The target is a DUF4430 domain-containing protein from Runella.

Target sequence: MRTLFVAWTLLLLTGLVEGVSQTPTRFIIFKTDADENDNPAAIVYVQFANKMTQIAKITGNAELVDKKEFAEKGIPKNAIAACGAWWAGAGDYFYLLKTPKGIAIYKGWQDEGQQDKGYHWTKLKEISQ

Starting antibody Fv, with heavy (HC) and light (LC) chains each numbered sequentially: VH: EVQLQQSGAELVRPGASVKLSCKASGYTDKKYAMHWVKQTPVHGLEWIGAIFVYNGETVYNQKFKGKATLTADISSTTAYMELRSLTSEDSAVYFCISQPFFKYNLYWGQGTTLTVSS VL: DIVMTQSPSSLAVSAGEKVTLSCKSSQSLLYEGNRNYHYAWYQQKPGLSPTLLIYWRSPNSSGVPDRFTGSGSGTDFTLTITSVQAEDLAVYYCKQNRPQLTFGGGTKLEIK

Structure prediction before any mutation:
């Protein structure tokens, strides 16, 4: 692993903020080298309570979803964040909700031709504070 | 409202190169992938590869590495496929297929017929 | 690479007959965690672009007649047409998209 890449990753993993600020709750997307078949690849982390948790290794271009798009995608308006990756007609999608004890991460998809039936979301994980 | 307009039919000689185009309209942003497929009676539909228009990243079917080169012009929302060292086996109908980010909708172009003939 | 293999490559039937088209994938198409299949059937009428016929296992695409039914499990999938009509003259392709977009070789259906 290149020294520059490692240093950049460490800054993102720690969520360093000047002063004594708390780190935000968010998705962090680390684009990696292409996989064994030359597909784009990334690792998705959740930053929560000053900790980083790996959620998934994914194939495709991963991007954050703008909050104004949440309703169209069946993401609750009170979701903290959302991201997704897509490749070759498939994709992996995620959003975060605040819970009484911490956060919950949801994973979802939408099949081709099922746009009118919304997205299929299931709870992937909960992380307690 | 998303529409793909492909370039017109091509008649070329063996050994030449050709560059096919696919112009997208109806997108409000540039977060989509453009796929290319080859159609022949013998093999049906074969996936050639894809390009993410937003950042220019590509993936190829190994069968078509060295034959096809995918590019895109972000400002004109046009994707291109160059086919080189043409032989009669490259004669086919070629489709472009767009896929928007965070959706599984596939939008098909009308196809471009390529004929490679002496 | 996932290979999609269709059979038969062609057939001709009389209107009103039932037909079953086969598609096999070289690897399981089960989506981990939810057991859904990431496959579809496309219909291509002469001179036209392919159009979505059946997406995911069961529901027809909007505007697709009820005579078209998809089924299958694991690596083996079928498209059934319960009473073939003259307008069903087409080439039928199966497709998967995990992670790459892969089509079968197609089945040409002719009406006698």
């Amino acid at each position: 692993m290149r020294t520059l890449f490692v240093a950049w990753t460490l800054l993102l993993l720690t969520g360093l903020v000047e002063g004594v600020s708390q780190t935000p709750t968010r998705f962090i997307i680390f684009k990696t080298d292409a996989d064994e078949n030359d597909n784009p690849a990334a690792i998705v982390y959740v930053q929560f309570a000053n900790k980083m948790t790996q959620i998934a290794k994914i194939t495709g271009n991963a991007e954050l979803v703008d909050k104004k798009e949440f309703a169209e995608k069946g993401i609750p308006k009170n979701a903290i964040a959302a991201c997704g990756a897509w490749w070759a007609g498939a994709g992996d999608y995620f959003y975060l909700l605040k819970t009484p004890k911490g956060i919950a991460i949801y994973k979802g998809w939408q099949d081709e031709g099922q746009q009118d039936k919304g997205y299929h979301w299931t709870k992937l994980k909960e992380i307690s504070q | 409202e998303v529409q793909l307009q492909q370039s017109g039919a091509e008649l070329v000689r063996p050994g030449a190169s050709v560059k096919l185009s696919c112009k997208a309209s109806g997108y409000t942003d540039k977060k989509y992938a453009m796929h290319w497929v080859k159609q022949t009676p013998v093999h049906g539909l074969e996936w050639i590869g894809a390009i993410f228009v937003y950042n220019g990243e590509t993936v190829y079917n190994q069968k078509f590495k060295g034959k096809a080169t995918l590019t895109a012009d972000i400002s004109s929302t046009t994707a291109y496929m160059e086919l080189r060292s043409l032989t009669s086996e490259d004669s086919a109908v070629y489709f472009c297929i767009s896929q928007p980010f965070f959706k599984y909708n596939l939008y098909w172009g009308q196809g471009t017929t390529l004929t490679v003939s002496s | 690479d996932i290979v999609m293999t269709q059979s038969p490559s062609s057939l001709a039937v009389s209107a009103g007959e039932k037909v079953t088209l086969s598609c096999k994938s070289s690897q399981s198409l089960l989506y981990e965690g939810n057991r859904n299949y990431h496959y579809a059937w496309y219909q291509q009428k002469p001179g036209l672009s392919p159009t979505l016929l059946i997406y995911w296992r069961s529901p027809n695409s909007s505007g697709v007649p009820d005579r078209f039914t998809g089924s299958g499990s694991g690596t083996d999938f079928t498209l059934t047409i319960t009473s073939v009509q003259a307008e069903d003259l087409a080439v039928y392709y199966c497709k998967q998209n995990r992670p790459q977009l892969t089509f079968g070789g197609g089945t040409k259906l002719e009406i006698k």

All structures and outcomes here come from computational prediction, and none has been measured.

In this model, HC Phe101Thr with HC Tyr104Leu and LC Tyr55Arg appears to leave the antibody worse at binding than the baseline, which is the starting design. The mutant cannot be placed reliably on the target. In the baseline, HC Phe101 lies against target Val65 and Trp86, HC Tyr104 against target Ala90 and Tyr93, and LC Tyr55 along the target's Glu112–Gln114 loop. Losing these rings together probably removes too much packing.

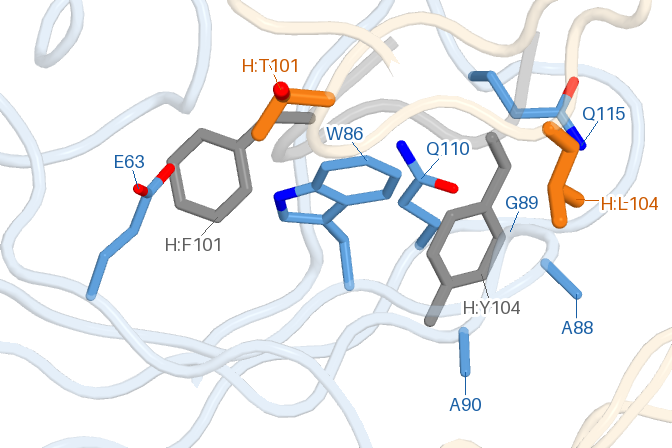
HC Tyr104Leu and Phe101Thr near target Glu63, Trp86 and Ala90, with old side chains gray, new ones orange and target residues blue. Only one of the repeated predictions is pictured each time, with dashes for its possible hydrogen bonds; the text follows the consensus of the predictions, so the two can differ.

Predicted binding by the HC Tyr32Glu, Tyr104Lys and Asn105Ser mutant resembles that of the baseline. HC Glu32 loses a marginal contact with target Trp86, HC Lys104 keeps only the packing on target Gln110, and HC Ser105 gives up a hydrogen bond to target Gln115. HC Lys31 gains a bond to the target's Leu64 backbone, but the contacts do not really explain why the losses are tolerated.

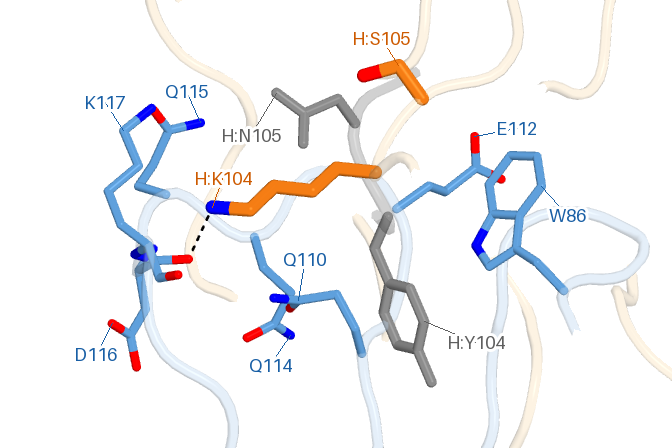
HC Tyr104Lys and Asn105Ser near target Gln110, Glu112 and Gln115.

With HC Glu57Ala, LC Trp56Gln and LC Asn97Leu, the predicted strength of binding shrinks, and no dependable binding mode emerges. The first two positions make little or no contact in the baseline. LC Asn97, however, hydrogen-bonds to the backbone of target Gly89, which a leucine side chain cannot do, making it the likeliest cause.

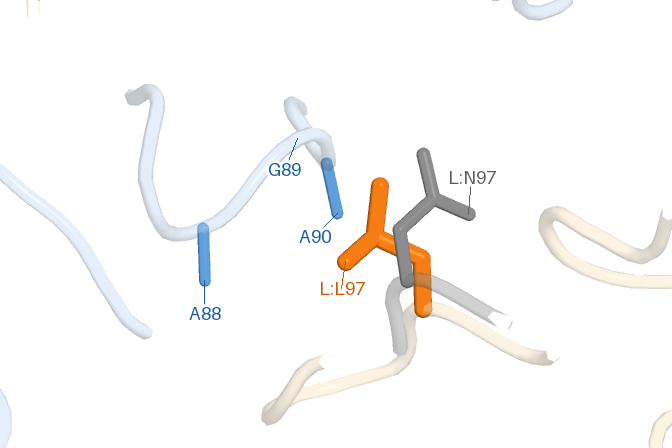
LC Asn97Leu beside target Ala88, Gly89 and Ala90.

HC Phe52Gln with HC Phe102Tyr appears to weaken binding in the model, leaving the complex uncertain. HC Phe52 normally covers target Asn61 and Trp86, while HC Phe102 nestles among target Val65, Lys73, Gly84, Tyr93, Tyr119 and Trp121. Glutamine gives up an aromatic face, and tyrosine's hydroxyl may fit poorly in that largely nonpolar pocket.

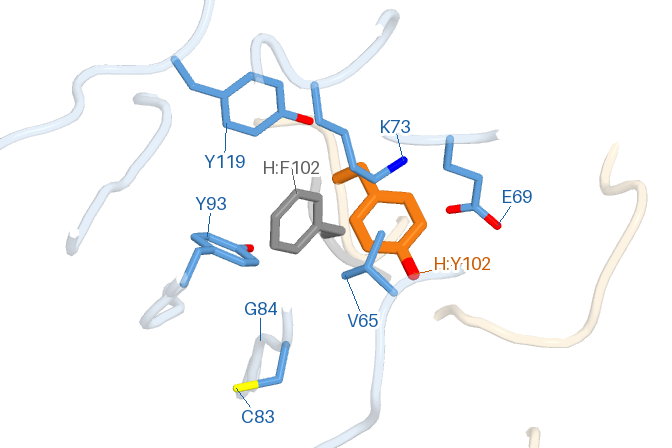
HC Phe102Tyr laid onto the baseline's pose, near target Val65, Lys73, Tyr93 and Tyr119.

Computed binding by the HC Tyr104Ile and Leu106Ile mutant trails that of the baseline, and its position on the target is unresolved. HC Leu106 only grazes target Glu112, whereas HC Tyr104 packs broadly and bonds to the target's Gly91 backbone. Since an earlier mutant tolerates lysine at 104, losing the ring is not a full explanation. Branching close to the backbone may suit this loop poorly.

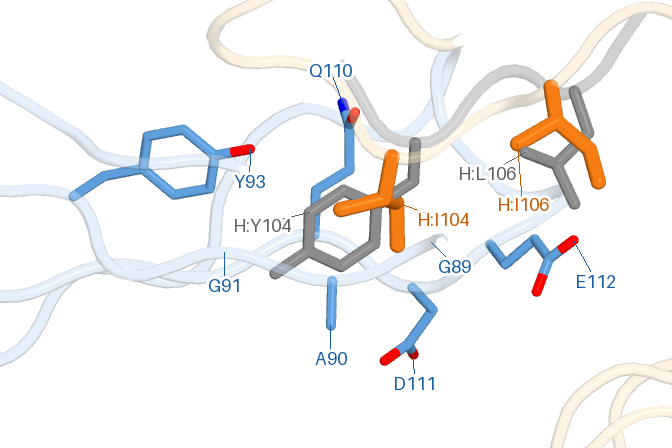
HC Tyr104Ile and Leu106Ile near target Gly91, Tyr93 and Glu112.

For HC Tyr104Phe, HC Asn105Leu and LC Lys95Asn, expected binding falls, with no trustworthy arrangement of the complex. The replacements remove the groups that hydrogen-bond to target Gly91 and Gln115, along with the salt bridge from LC Lys95 to target Glu112. Both hydrogen bonds are also missing in the tolerated HC Lys104/Ser105 mutant, so suspicion falls more on the salt bridge.

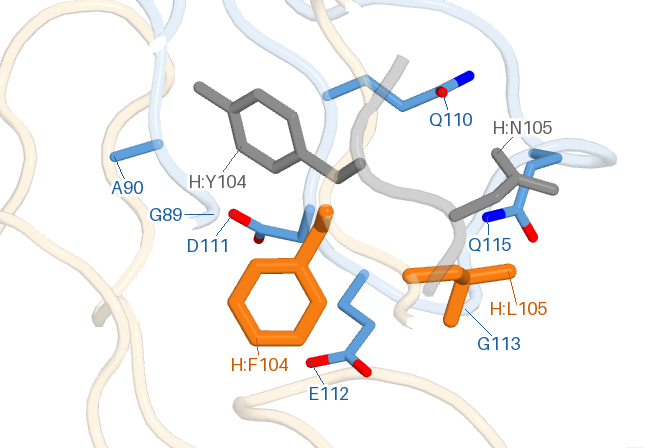
HC Tyr104Phe and Asn105Leu laid onto the baseline's pose, near target Gln110, Glu112 and Gln115.

In the model, HC Phe102Leu, LC Tyr55Pro and LC Leu101Lys yield a poorer binder that does not dock convincingly. Leucine lacks the flat ring that HC Phe102 sets among the target's aromatics. Proline removes LC Tyr55's packing on target Glu112–Gln114 and may distort the backbone, and lysine puts a charge where LC Leu101 brushes target Ala88. Any of these could contribute.

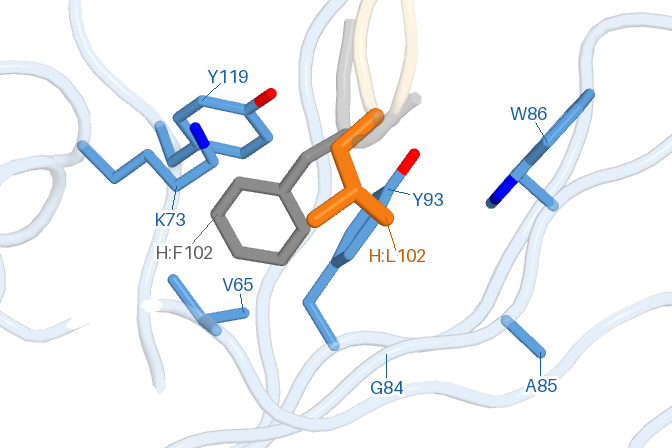
HC Phe102Leu near target Val65, Trp86, Tyr93 and Tyr119.

Predicted binding by the HC Phe102Thr and LC Leu101Ala mutant falls short of the baseline's, and its placement is unclear. Small, polar threonine would leave much of the pocket by target Tyr93 and Tyr119 empty. LC Leu101 has little target contact to lose, though it may support the antibody's own structure.

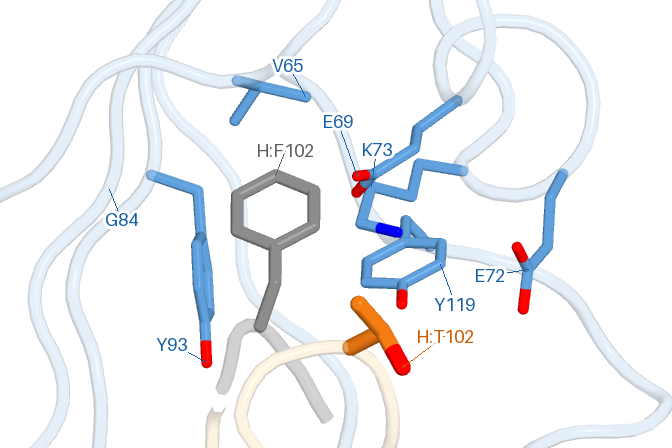
HC Phe102Thr laid onto the baseline's pose, near target Val65, Tyr93 and Tyr119.

With HC Ala33Glu and LC Pro99Asn, the predicted strength of binding grows. HC Ala33 packs only on target Trp86, while the longer glutamate also reaches Trp87 and hydrogen-bonds to the Ala88 backbone. LC Asn99 turns proline's glancing contacts into packing on target Asn37 and a hydrogen bond to Asn39. Both seem to supply polar partners for exposed target loops. Elsewhere, HC Asp29 gains a salt bridge to target Lys73, and HC Lys65 loses one to target Asp38. This mutant becomes the baseline.

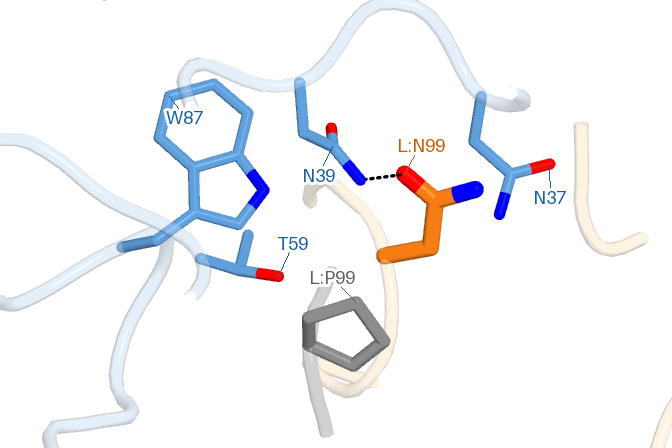
LC Pro99Asn near target Asn37, Asn39 and Trp87.

LC Asn36Leu with LC Lys95Tyr appears to leave the antibody far worse at binding in this model, with no credible docking. In the baseline, LC Asn36 hydrogen-bonds to target Asp111 and LC Lys95 pairs with target Glu112. The replacements probably leave these neighboring acids without suitable partners.

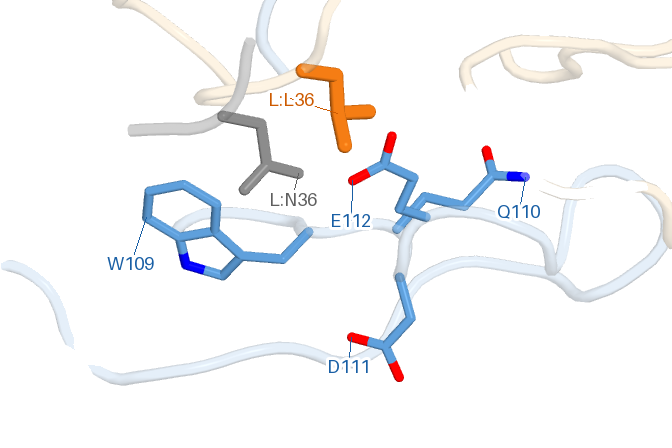
LC Asn36Leu near target Trp109, Asp111 and Glu112.

Modelled binding by the HC Gln99Arg and LC Leu101Val mutant lags behind the baseline's, and the complex is poorly defined. HC Gln99 fits against target Trp86 and Gly89, bonding to the latter's backbone. Arginine may be too long and highly charged for that space, although the replacement at LC 101, beside target Ala88, could also matter.

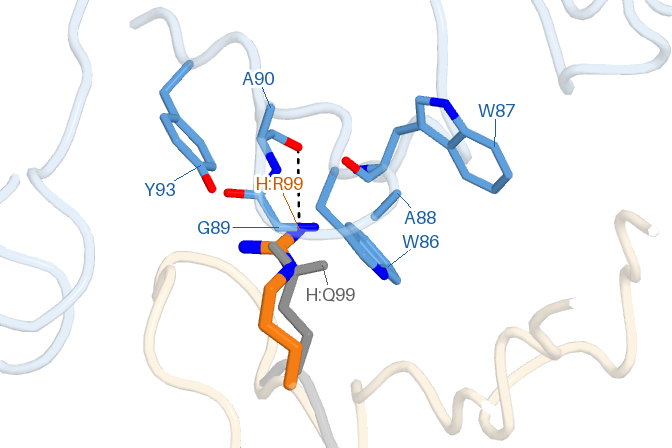
HC Gln99Arg near target Trp86, Ala88 and Gly89.

For HC Gln99Asn, HC Lys103Ser and LC Ser61Gln, computed binding strengthens. The shorter HC Asn99 keeps the bond to target Gly89 and adds hydrogen bonding with Trp86. HC Ser103 bonds through its backbone to target Tyr93, which lysine only skims. LC Gln61 reaches farther than serine, packing on target Gly113 and bonding to Gln114, and the salt bridge from HC Lys65 to target Asp38 returns. Better-matched side-chain lengths plausibly account for the gain, and all three replacements join the baseline.

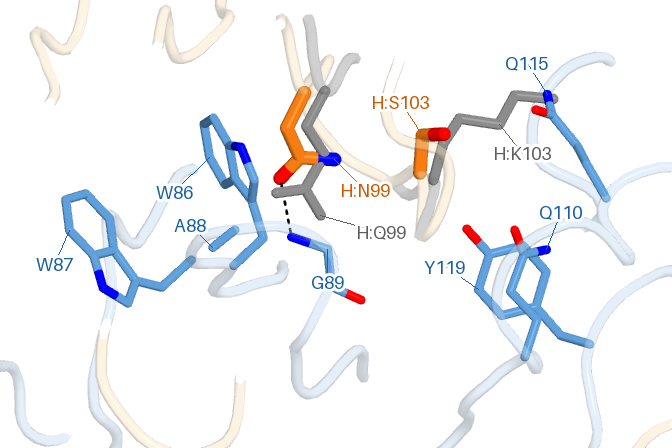
HC Gln99Asn and Lys103Ser near target Trp86, Gly89 and Gln115.

HC Phe101Trp with LC Asn99Leu appears to make binding far weaker in the model. Tryptophan meets the same target residues as phenylalanine (Glu63, Val65, Gly84 and Trp86), so its bulk adds no partners. LC Leu99 loses the hydrogen bond to target Asn39. HC Phe102 also loses contact with target Ile75, and HC Tyr104 its backbone bond to target Gln110, suggesting that the larger ring may nudge the loop.

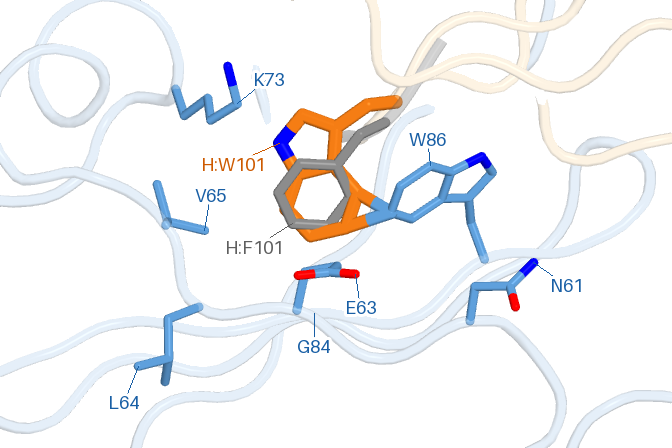
HC Phe101Trp near target Glu63, Val65, Gly84 and Trp86.

Predicted binding by the HC Val59His, HC Pro100Asn and LC Gln100Ile mutant trails that of the baseline. HC His59 keeps valine's packing on target Pro40 and Trp87 but not on Asp38, and the HC Lys65 salt bridge to that aspartate disappears. LC Ile100 bonds to target Asn39 through its backbone but loses glutamine's bond to Asn37. HC 100 stays marginal to target Trp86. A looser hold on the target's Asn37–Pro40 loop is a likely reason.

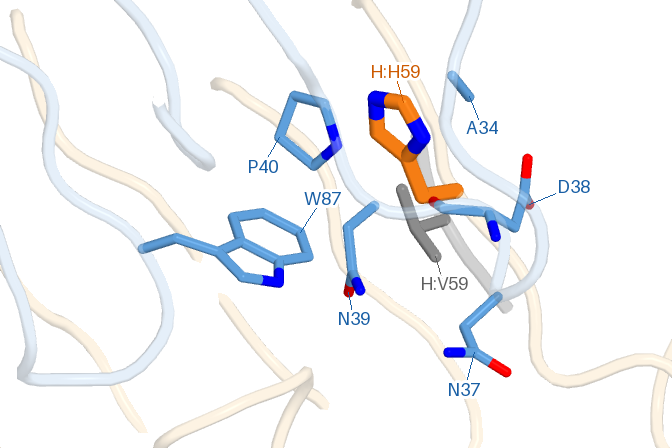
HC Val59His near target Asp38, Pro40 and Trp87.

With HC Asn105Arg and LC Gly33Ser, the expected strength of binding rises, and both replacements are kept. LC Ser33 packs on target Lys107, which glycine scarcely reaches. HC Arg105 trades hydrogen bonds to target Gly113 and Gln115 for packing on Gln115. Its charge may suit this acidic region, but no salt bridge appears, and the contacts explain the gain only partly.

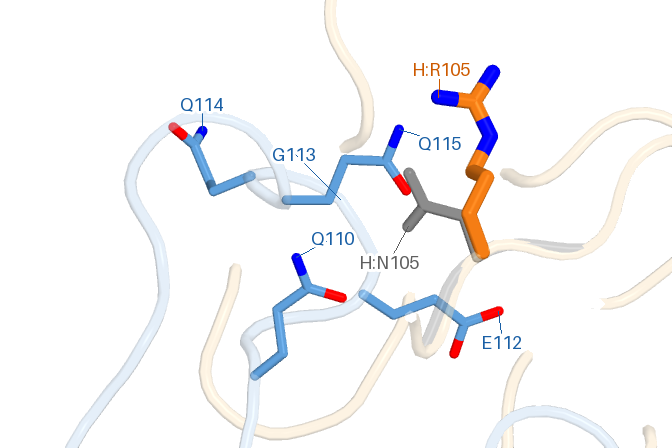
HC Asn105Arg near target Glu112, Gly113 and Gln115.

The best design overall carries HC Ala33Glu, Gln99Asn, Lys103Ser and Asn105Arg with LC Gly33Ser, Ser61Gln and Pro99Asn. It is predicted to bind far better than the starting design, with moderate confidence in the modelled interface.

Final sequence: VH: EVQLQQSGAELVRPGASVKLSCKASGYTDKKYEMHWVKQTPVHGLEWIGAIFVYNGETVYNQKFKGKATLTADISSTTAYMELRSLTSEDSAVYFCISNPFFSYRLYWGQGTTLTVSS VL: DIVMTQSPSSLAVSAGEKVTLSCKSSQSLLYESNRNYHYAWYQQKPGLSPTLLIYWRSPNQSGVPDRFTGSGSGTDFTLTITSVQAEDLAVYYCKQNRNQLTFGGGTKLEIK

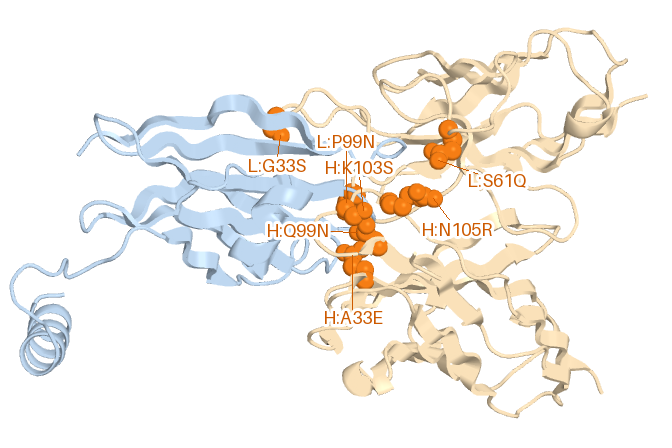
The whole final complex, with the target pale blue, the antibody pale orange and side chains that differ from the start as orange spheres.

The predictions favor an aromatic core, though every replacement comes with others and no single effect is isolated. That core has phenylalanine at HC 101 against target Val65 and Trp86, at HC 102 among target Tyr93, Tyr119 and Trp121, and at HC 52 over target Trp86 and Trp87. HC Tyr104 and LC Tyr55 pack along the target's Gln110–Gly113 stretch, although one mutant tolerates lysine at HC 104.

Around the core, the predictions favor polar side chains of the right length: HC Glu33, HC Asn99 and LC Asn97 for the target's Ala88–Gly89 backbone, and LC Asn99 and Gln100 for target Asn37 and Asn39. Positive charges at LC 95 and HC 65 meet target Glu112 and Asp38, while the better mutants also carry serine at HC 103 and LC 33, glutamine at LC 61 and arginine at HC 105. The models argue against resizing the core phenylalanines, crowding HC 99, removing the LC 95 charge, and putting nonpolar side chains where amides bond to the target's loops.